# Antibody Fv variants against a fish C-type lectin domain

The target was a C-type lectin domain-containing protein from Clupeocephala, possibly one domain of a longer chain.

Target sequence: QRMLLKLLSFAAVLTGANPSPQCDLANGWMTYGSNCYKFKSDTRKSWTSARHDCVADGADLVSITSAGENQFVTSNMALIQQSPTGISMWMGGHDSMTEGGWEWTDGSPFRFIHWNAGNPDDYYGEDCLSMLINNGYWNDDNCEYKRGYICLSSNLHTI

Starting Fv: VH: EVQLVESGGGLVQPGRSLRLSCAASGFTFSLRGMNWVRQAPGKGLEWVSGIDRYSTMISYADSVQGRFTISRDNGKNSLYLQMNSLRAEDTALYFCAKNGHGGIPGRLGNVWGQGTMVTVSS VL: QSELTQPRSVSGSPGQSVTISCTGSSSDIGDDVLIHWYQQHPGKAPKLLISGNSKRPSGVPDRFSGSKSGNTASLTISGLQAEDEADYYCQSDDGDSPIAVFGTGTDVTVL

Modelled complex:
């Protein structure tokens, strides 16, 4: 452990590269790529309240911009599905009152899609995006449902 | 205009079968979960069955489990309810209802048909 | 057994308020469950009045309001009008189960 950390620090100095900061593992943040993810499975909140909680941690609800990212999130939900209850967890996708627009709350491009229920080209009021725990496909949900949620920091958290 | 039109109701004897249909228009039927809800004369609403867009998640009320079969044909924008082994207590007005949210059955909203009457009597 | 219990009937005079209760077990109507309300006039399909405990869909007058506390949801009709004479149903929605459960229904009479 200590010898490995010393070797990594030494290699970084020799190459002129700094090691990437690690996500805050002690508080439950996980790493994928340059991002940190926290799976809030022990509480249930409405979409808006879930987003507020992520923002309070300096993060936002998760955005998914690639198949690899979707698989990472899906695999980690499978590991924690015994708790909490419910069939899905909140993500940062939402469909505002303006028609034709699903958006990620963190401003990421809404181009990768993984819909379970099909494309929502016809909606009634505001819809919010959740990911099904069992298979990682996306579902348009009533934003008032109380669900677990996934936070994403687009900035790395340091331990 | 969004519409759901039920048909296939009628008078049948106990133990017989009947097939209800619901024709949908004005929305993308293949993207929406669908439901049947019934109401016996002078009684309350009872959700009967629901089906997701791909017919992979299907659910039934306990009162009809094993006797009724919900199905859909997305190419014809149509929802069906096959009702076998009918009983007097199945007498009701049967509504077709579109999900208000997502594709998981039971997520009812504001889009309903006007219903088709099924009477089970000897 | 999954049941949402409503009073069989309530009545009020024009301009007054009536409140319809909807009660059940914590699994049917508890903190994590949404309650929706429907209005049904005779011979007509139900119409959604309240979604998600308290949200009014577009086109529903603000004299209709919903709330939920503990294992009881309430629909209040203020400023009662003759056209409010109808049946009213609560419906539970836990967000997880692929079913819908309706309440027993309440007949509202305008005196």
């Amino acid at each position: 452990q200590r010898m490995l950390l010393k070797l990594l620090s030494f290699a970084a100095v020799l190459t002129g590269a700094n090691p990437s900061p690690q996500c805050d593992l002690a508080n439950g943040w996980m790493t994928y790529g340059s991002n940190c993810y926290k799976f809030k499975s022990d509480t249930r909140k409405s979409w808006t309240s879930a987003r507020h909680d992520c923002v309070a941690d300096g993060a936002d609800l998760v955005s998914i911009t690639s198949a690899g990212e979707n698989q990472f999130v899906t695999s980690n939900m499978a590991l924690i599905q015994q708790s909490p209850t419910g069939i899905s967890m909140w993500m940062g996708g939402h469909d505002s009152m303006t028609e034709g627009g699903w958006e990620w709350t963190d401003g990421s491009p809404f181009r990768f899609i993984h819909w379970n229920a099909g494309n929502p080209d016809d909606y009634y009021g505001e819809d919010c995006l959740s990911m099904l725990i069992n298979n990682g496909y996306w579902n348009d949900d009533n934003c008032e449902y109380k669900r677990g949620y996934i936070c994403l920091s687009s900035n790395l958290h340091t331990i | 205009e969004v519409q759901l039109v039920e048909s296939g109701g009628g008078l049948v004897q106990p133990g017989r079968s009947l097939r209800l249909s619901c024709a949908a228009s004005g929305f993308t039927f293949s993207l929406r979960g669908m439901n049947w809800v019934r109401q016996a004369p002078g009684k309350g609403l009872e959700w009967v069955s629901g089906i997701d867009r791909y017919s992979t998640m299907i659910s039934y009320a306990d009162s009809v489990q094993g006797r009724f079969t919900i199905s859909r044909d997305n190419g014809k924008n149509s929802l069906y309810l096959q009702m076998n082994s009918l009983r007097a207590e199945d007498t009701a007005l049967y509504f077709c209802a579109k999900n208000g949210h997502g594709g998981i059955p039971g997520r009812l909203g504001n889009v309903w048909g006007q219903g088709t009457m099924v009477t089970v009597s000897s | 057994q999954s049941e949402l219990t409503q009073p069989r009937s309530v009545s009020g005079s024009p301009g007054q308020s009536v409140t319809i209760s909807c009660t059940g077990s914590s699994s049917d109507i508890g903190d994590d469950v949404l309650i929706h309300w429907y209005q049904q006039h005779p011979g007509k399909a139900p119409k959604l009045l309240i979604s998600g405990n308290s949200k009014r869909p577009s086109g529903v007058p603000d004299r209709f309001s919903g709330s939920k506390s503990g294992n009881t949801a309430s629909l209040t009709i203020s400023g009662l009008q003759a056209e409010d004479e109808a049946d009213y149903y609560c419906q539970s929605d836990d967000g997880d189960s692929p079913i819908a459960v309706f309440g027993t229904g309440t007949d509202v009479t305008v005196l």

The site consisted mostly of target loops, around Arg44, Ile87, Asn116 to Asp127 and Asn142 to Arg147, along with a strand bearing Asp140. Numbering runs sequentially along each chain. No experiments stand behind the structures or binding outcomes here; both are predictions. Each step was compared with the template, meaning the best design up to that point.

## CDR-H1 and the light-chain contacts

Step 1 placed heavy-chain Leu31Ser in the starting design and shifted predicted binding favorably. In CDR-H1, leucine had rested against target Gly118, whereas serine only grazed target Asn119 and Asp121. A small polar side chain may have suited this polar loop better than a bulky hydrophobic one. The variant became the template.

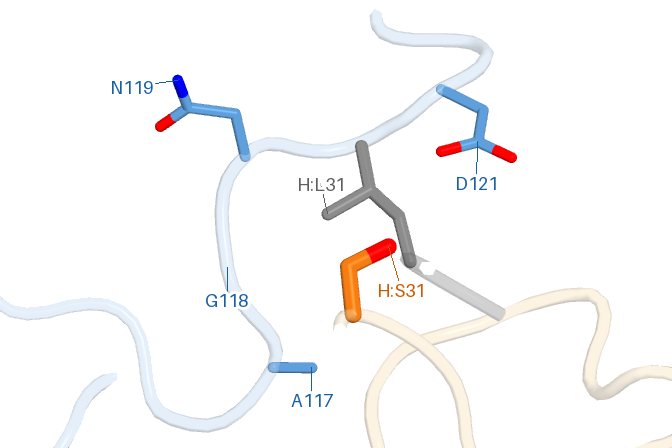
Heavy-chain Leu31Ser, with the old side chain gray, the new one orange, and target Ala117, Gly118, Asn119 and Asp121 blue. Only one of the repeated predictions is pictured each time, with dashes for its possible hydrogen bonds; a bond that most other predictions lack is treated as absent in the text.

Under step 2, heavy-chain Arg53Met + light-chain Lys55Asn + light-chain Asp96Leu, the modelled interface became weaker, and the template stood. Light-chain Asp96 in CDR-L3 had formed salt bridges with target Arg44 and Arg147; leucine merely lay against Arg44. In CDR-L2, Asn55 exchanged a salt bridge to target Glu144 for contact with Tyr124, and in CDR-H2, Met53 left target Ala117 as the pose moved. Lost charge pairing was a plausible cause, though no change was isolated.

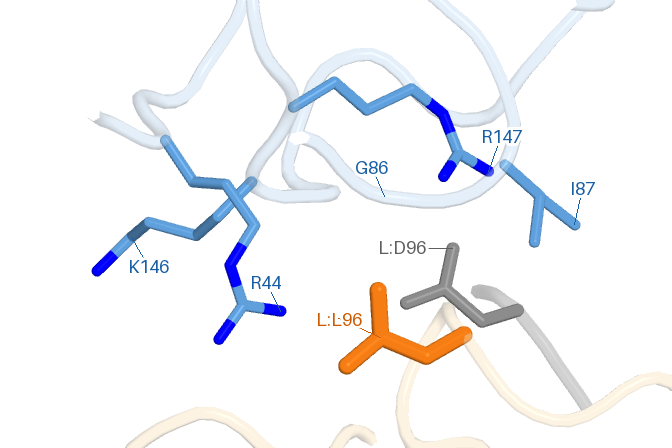
Light-chain Asp96Leu with target Arg44, Gly86, Ile87, Lys146 and Arg147.

In the step 3 model, light-chain Leu34Met appeared to leave the Fv worse at binding and was dropped. Both side chains at this CDR-L1 position lay against target Glu144 and Tyr145, but the pose moved and heavy-chain His101 lost its hydrogen bond to target Asp127. Branched leucine perhaps seated the Fv better than flexible methionine.

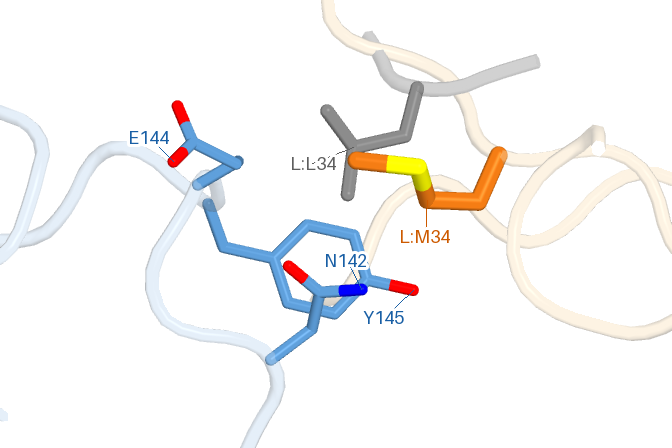
Light-chain Leu34Met with target Asn142, Glu144 and Tyr145.

## Around CDR-H2 and CDR-H3

Step 4 put heavy-chain Ser30Gly + heavy-chain Ile104Val + light-chain Asn53Asp into the template and shifted predicted binding unfavorably. In CDR-H3, Val104 settled against target Ile87, which isoleucine had only brushed. Gly30 in CDR-H1 came just within reach of target Ala117, and CDR-L2 position 53 made no lasting contact in either form. The pose changed, but the contacts did not explain the decline. None of the changes was kept.

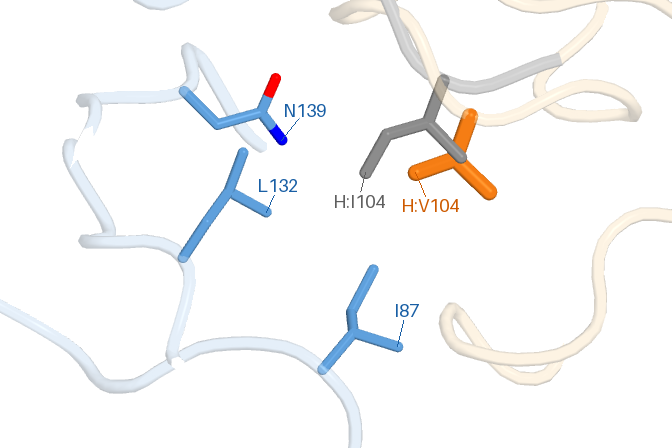
Heavy-chain Ile104Val with target Ile87, Leu132 and Asn139.

With heavy-chain Tyr54Ser in step 5, the computed interface became stronger. The CDR-H2 tyrosine had found no stable partner, while serine sat against target Ala117. Heavy-chain Ser31 also gained contact with target Pro120, and heavy-chain Arg53 with target Gly118. Removing an idle ring probably let both CDRs approach this loop more closely. The change was carried forward.

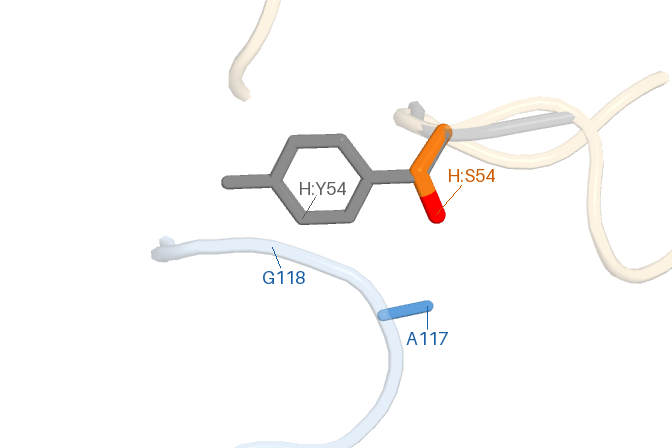
Heavy-chain Tyr54Ser with target Ala117 and Gly118, the old binder laid onto the new pose.

As modelled in step 6, heavy-chain Gly100Asn + heavy-chain Arg107Gln + light-chain Pro98Leu left the Fv about as good at binding as before, so the template stayed. In CDR-H3, Gln107 preserved arginine's hydrogen bond and packing with target Tyr145 while removing a positive charge near target Arg147. Asn100 in the same CDR had no consistent partner, and Leu98 in CDR-L3 skimmed target Ile87. Keeping the hold on Tyr145 may explain why the set was tolerated.

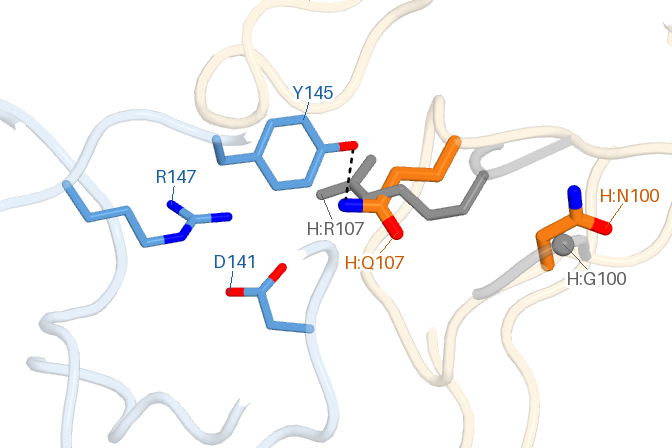
Heavy-chain Arg107Gln and Gly100Asn with target Asp141, Tyr145 and Arg147.

## Charged and polar contacts across both chains

Light-chain Asp96Ser, placed in the template in step 7, shifted predicted binding sharply for the worse and was discarded. Aspartate had bridged target Arg44 and Arg147 and hydrogen-bonded to the backbone of Ile87. Serine hardly reached any of them, the pose moved, and heavy-chain contacts with target Ala117, Gly118 and Pro120 disappeared. A carboxylate between the two arginines seemed to anchor the whole Fv.

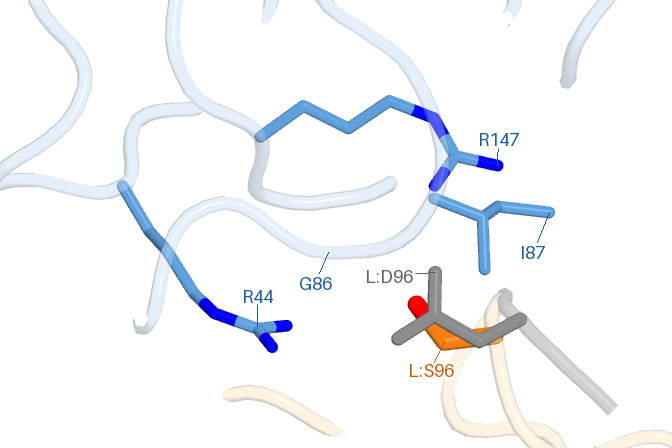
Light-chain Asp96Ser with target Arg44, Gly86, Ile87 and Arg147.

Under step 8, heavy-chain Arg53Trp + light-chain Lys55Tyr + light-chain Gly95Leu, the interface was predicted to become far weaker. In the template, heavy-chain Arg53 had paired with target Asp140, light-chain Lys55 with target Glu144, and the backbone of light-chain Gly95 with target Arg147. The variant could not be placed reliably on the target, so its contacts were unknown. Added bulk and lost charges could both have contributed, and the set was dropped.

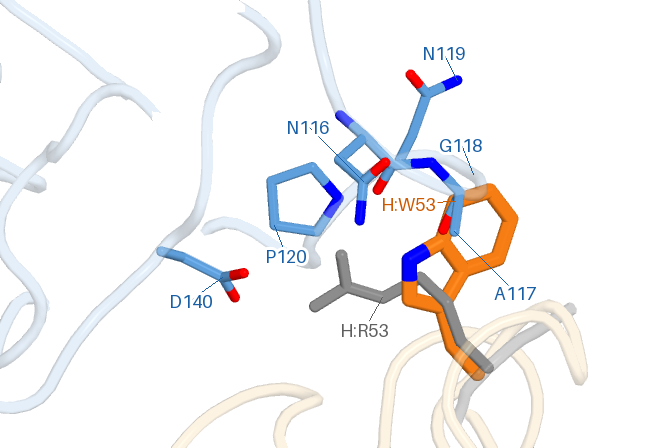
Heavy-chain Arg53Trp with target Asn116 to Pro120 and Asp140, the variant laid onto the earlier pose.

In the step 9 model, heavy-chain Arg53His + heavy-chain Gly103His + light-chain Asp94Glu appeared to make binding far worse, and none was retained. Heavy-chain His53 lost arginine's salt bridge to target Asp140 and its contacts with Ala117, Gly118 and Pro120. His103 in CDR-H3 only brushed target Asn116 and Leu132, while Glu94 in CDR-L3 gave up a faint contact with target Arg44. The pose moved, possibly because CDR-H3 had little room for a ring, but the effects could not be separated.

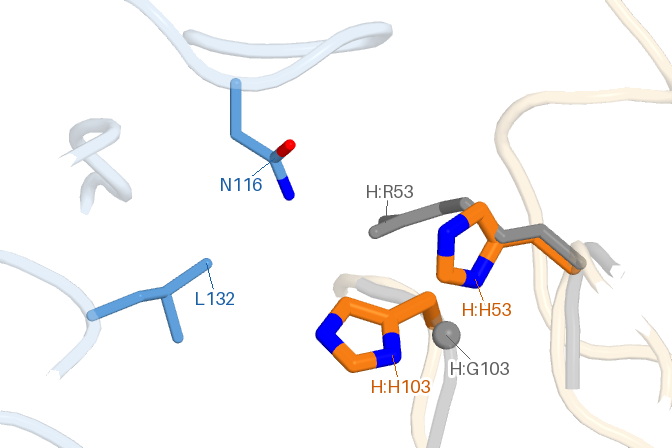
Heavy-chain Arg53His and Gly103His with target Asn116 and Leu132, the old binder laid onto the new pose.

Step 10 introduced heavy-chain Arg107Ile, which shifted computed binding unfavorably and was not kept. Isoleucine's side chain could not hydrogen-bond to target Tyr145 and scarcely met it. The Fv moved, and heavy-chain Arg53 lost its salt bridge to target Asp140. Together with the glutamine in step 6, this suggested that reach and hydrogen bonding mattered more here than charge.

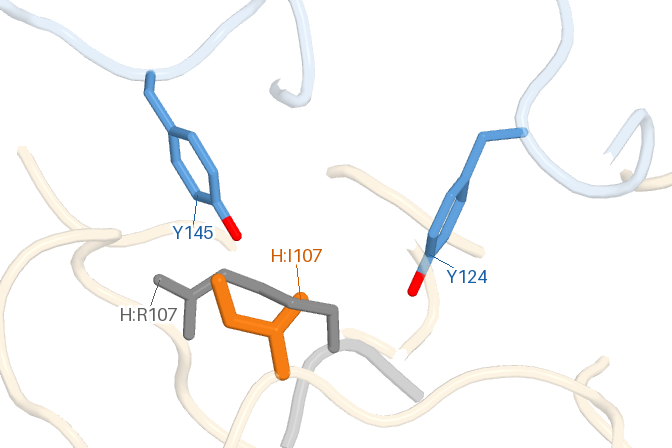
Heavy-chain Arg107Ile with target Tyr124 and Tyr145.

Under light-chain Asp96Glu in step 11, the predicted interface became weaker, so aspartate remained. Glutamate still paired with target Arg44 and lay against Gly86 and Ile87, but lost the salt bridge to Arg147 and the hydrogen bond to the Ile87 backbone. Charge alone was apparently insufficient, with the extra methylene likely misplacing the carboxylate.

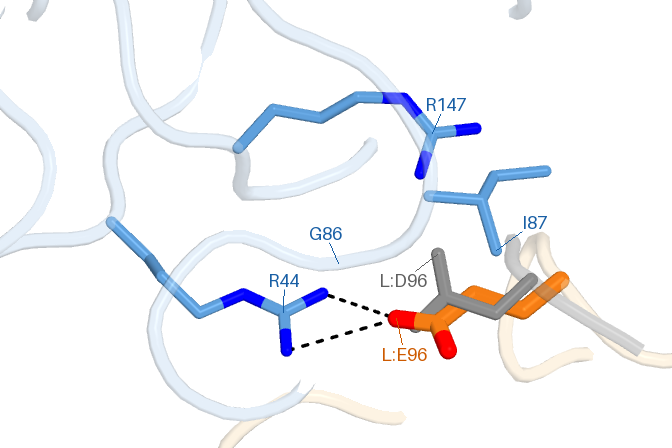
Light-chain Asp96Glu with target Arg44, Gly86, Ile87 and Arg147.

## The target surface from Asn116 to Asp127

In the step 12 model, heavy-chain His101Asn seemed to leave the Fv a poorer binder and was set aside. The CDR-H3 histidine had hydrogen-bonded to target Asp127 and rested on Asn142. In a shifted pose, asparagine made only glancing contacts with these and nearby residues. The shorter amide probably could not match the ring's reach or packing in this acidic patch.

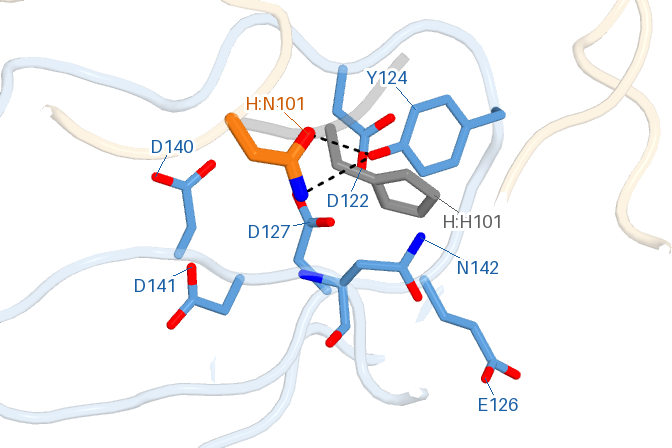
Heavy-chain His101Asn with target residues including Tyr124, Asp127, Asp140 and Asn142.

Step 13 placed heavy-chain Arg53Gly + heavy-chain Gly100Asn + light-chain Pro98Leu in the template and shifted predicted binding favorably. Heavy-chain Gly53 surrendered the salt bridge to target Asp140 and only grazed Ala117, while heavy-chain Asn100 gained packing against target Tyr124. Light-chain Leu98 had no stable contact. Heavy-chain Phe27 now met target Asp122 and heavy-chain Thr28 hydrogen-bonded to target Asp121, although light-chain Asp32 lost a salt bridge to target Arg44.

Removing the long arginine may have let CDR-H1 settle onto the loop. The other two changes had brought no net gain in step 6, but heavy-chain Arg107Gln accompanied them there, so credit remained with the set. All three entered the template.

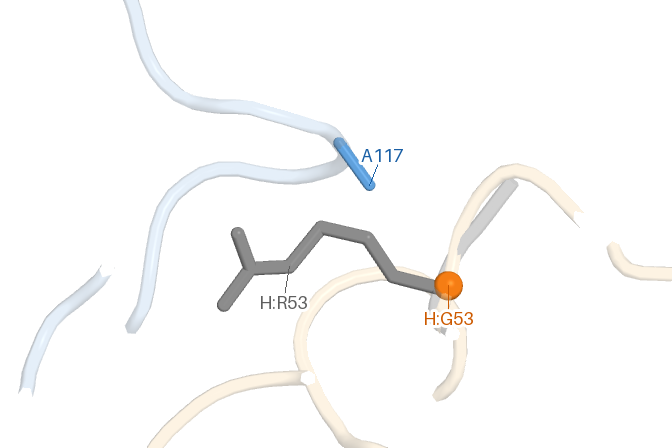
Heavy-chain Arg53Gly with target Ala117, the old binder laid onto the new pose.

Under heavy-chain Ser31Leu in step 14, the modelled interface became far weaker, and serine was kept. Leucine touched target Asn119 as well as serine's partners, Gly118 and Pro120. However, heavy-chain Phe27 lost its packing against target Asp122, and heavy-chain Thr28 and Arg32 each lost a hydrogen bond, to target Asp121 and Asp122 respectively. In agreement with step 1, bulk here seemed to hold CDR-H1 away from the target.

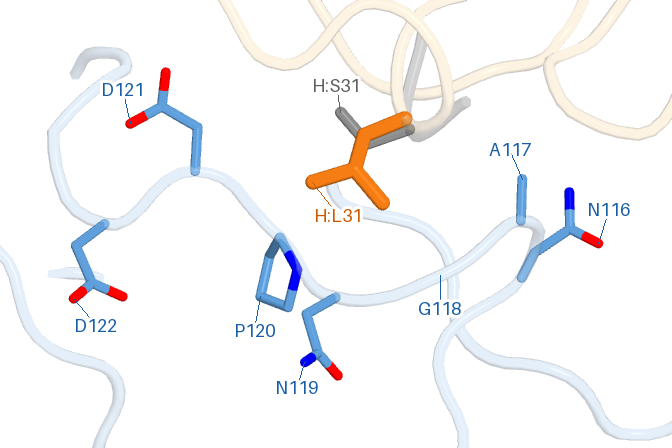
Heavy-chain Ser31Leu with target Asn116 to Asp122.

## The whole interface

The best design came from step 13 and was predicted to bind far better than the start. It carried heavy-chain Leu31Ser + Arg53Gly + Tyr54Ser + Gly100Asn and light-chain Pro98Leu.

Final Fv: VH: EVQLVESGGGLVQPGRSLRLSCAASGFTFSSRGMNWVRQAPGKGLEWVSGIDGSSTMISYADSVQGRFTISRDNGKNSLYLQMNSLRAEDTALYFCAKNNHGGIPGRLGNVWGQGTMVTVSS VL: QSELTQPRSVSGSPGQSVTISCTGSSSDIGDDVLIHWYQQHPGKAPKLLISGNSKRPSGVPDRFSGSKSGNTASLTISGLQAEDEADYYCQSDDGDSLIAVFGTGTDVTVL

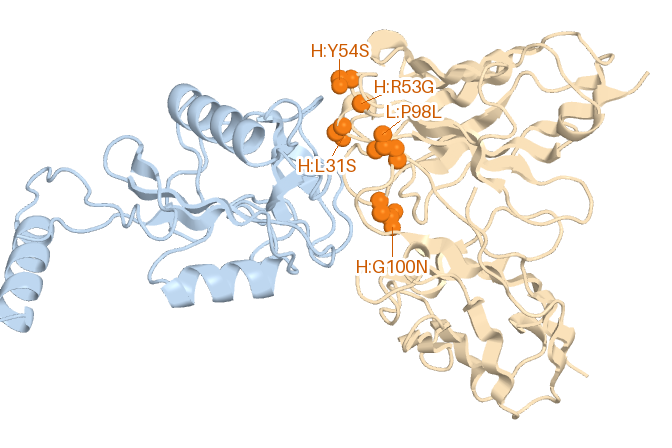
The final complex, with the target pale blue, the binder pale orange and side chains that differ from the start as orange spheres.

On the light chain, the predictions favored aspartate at position 96, between target Arg44 and Arg147, over serine or even glutamate, and leucine over methionine at 34. Light-chain Lys55 and Gly95 held target Glu144 and Arg147, though neither was changed alone. On the heavy chain, they favored histidine at 101 for target Asp127, and a long hydrogen-bonding side chain at 107 for target Tyr145.

Facing target Asn116 to Asp122, the predictions favored small heavy-chain residues: serine at 31 and 54 and, as part of a combined change, glycine at 53 with asparagine at 100. They argued against crowding this loop with leucine at 31 or tyrosine at 54, and against giving up the polar anchors in CDR-H3 and CDR-L3.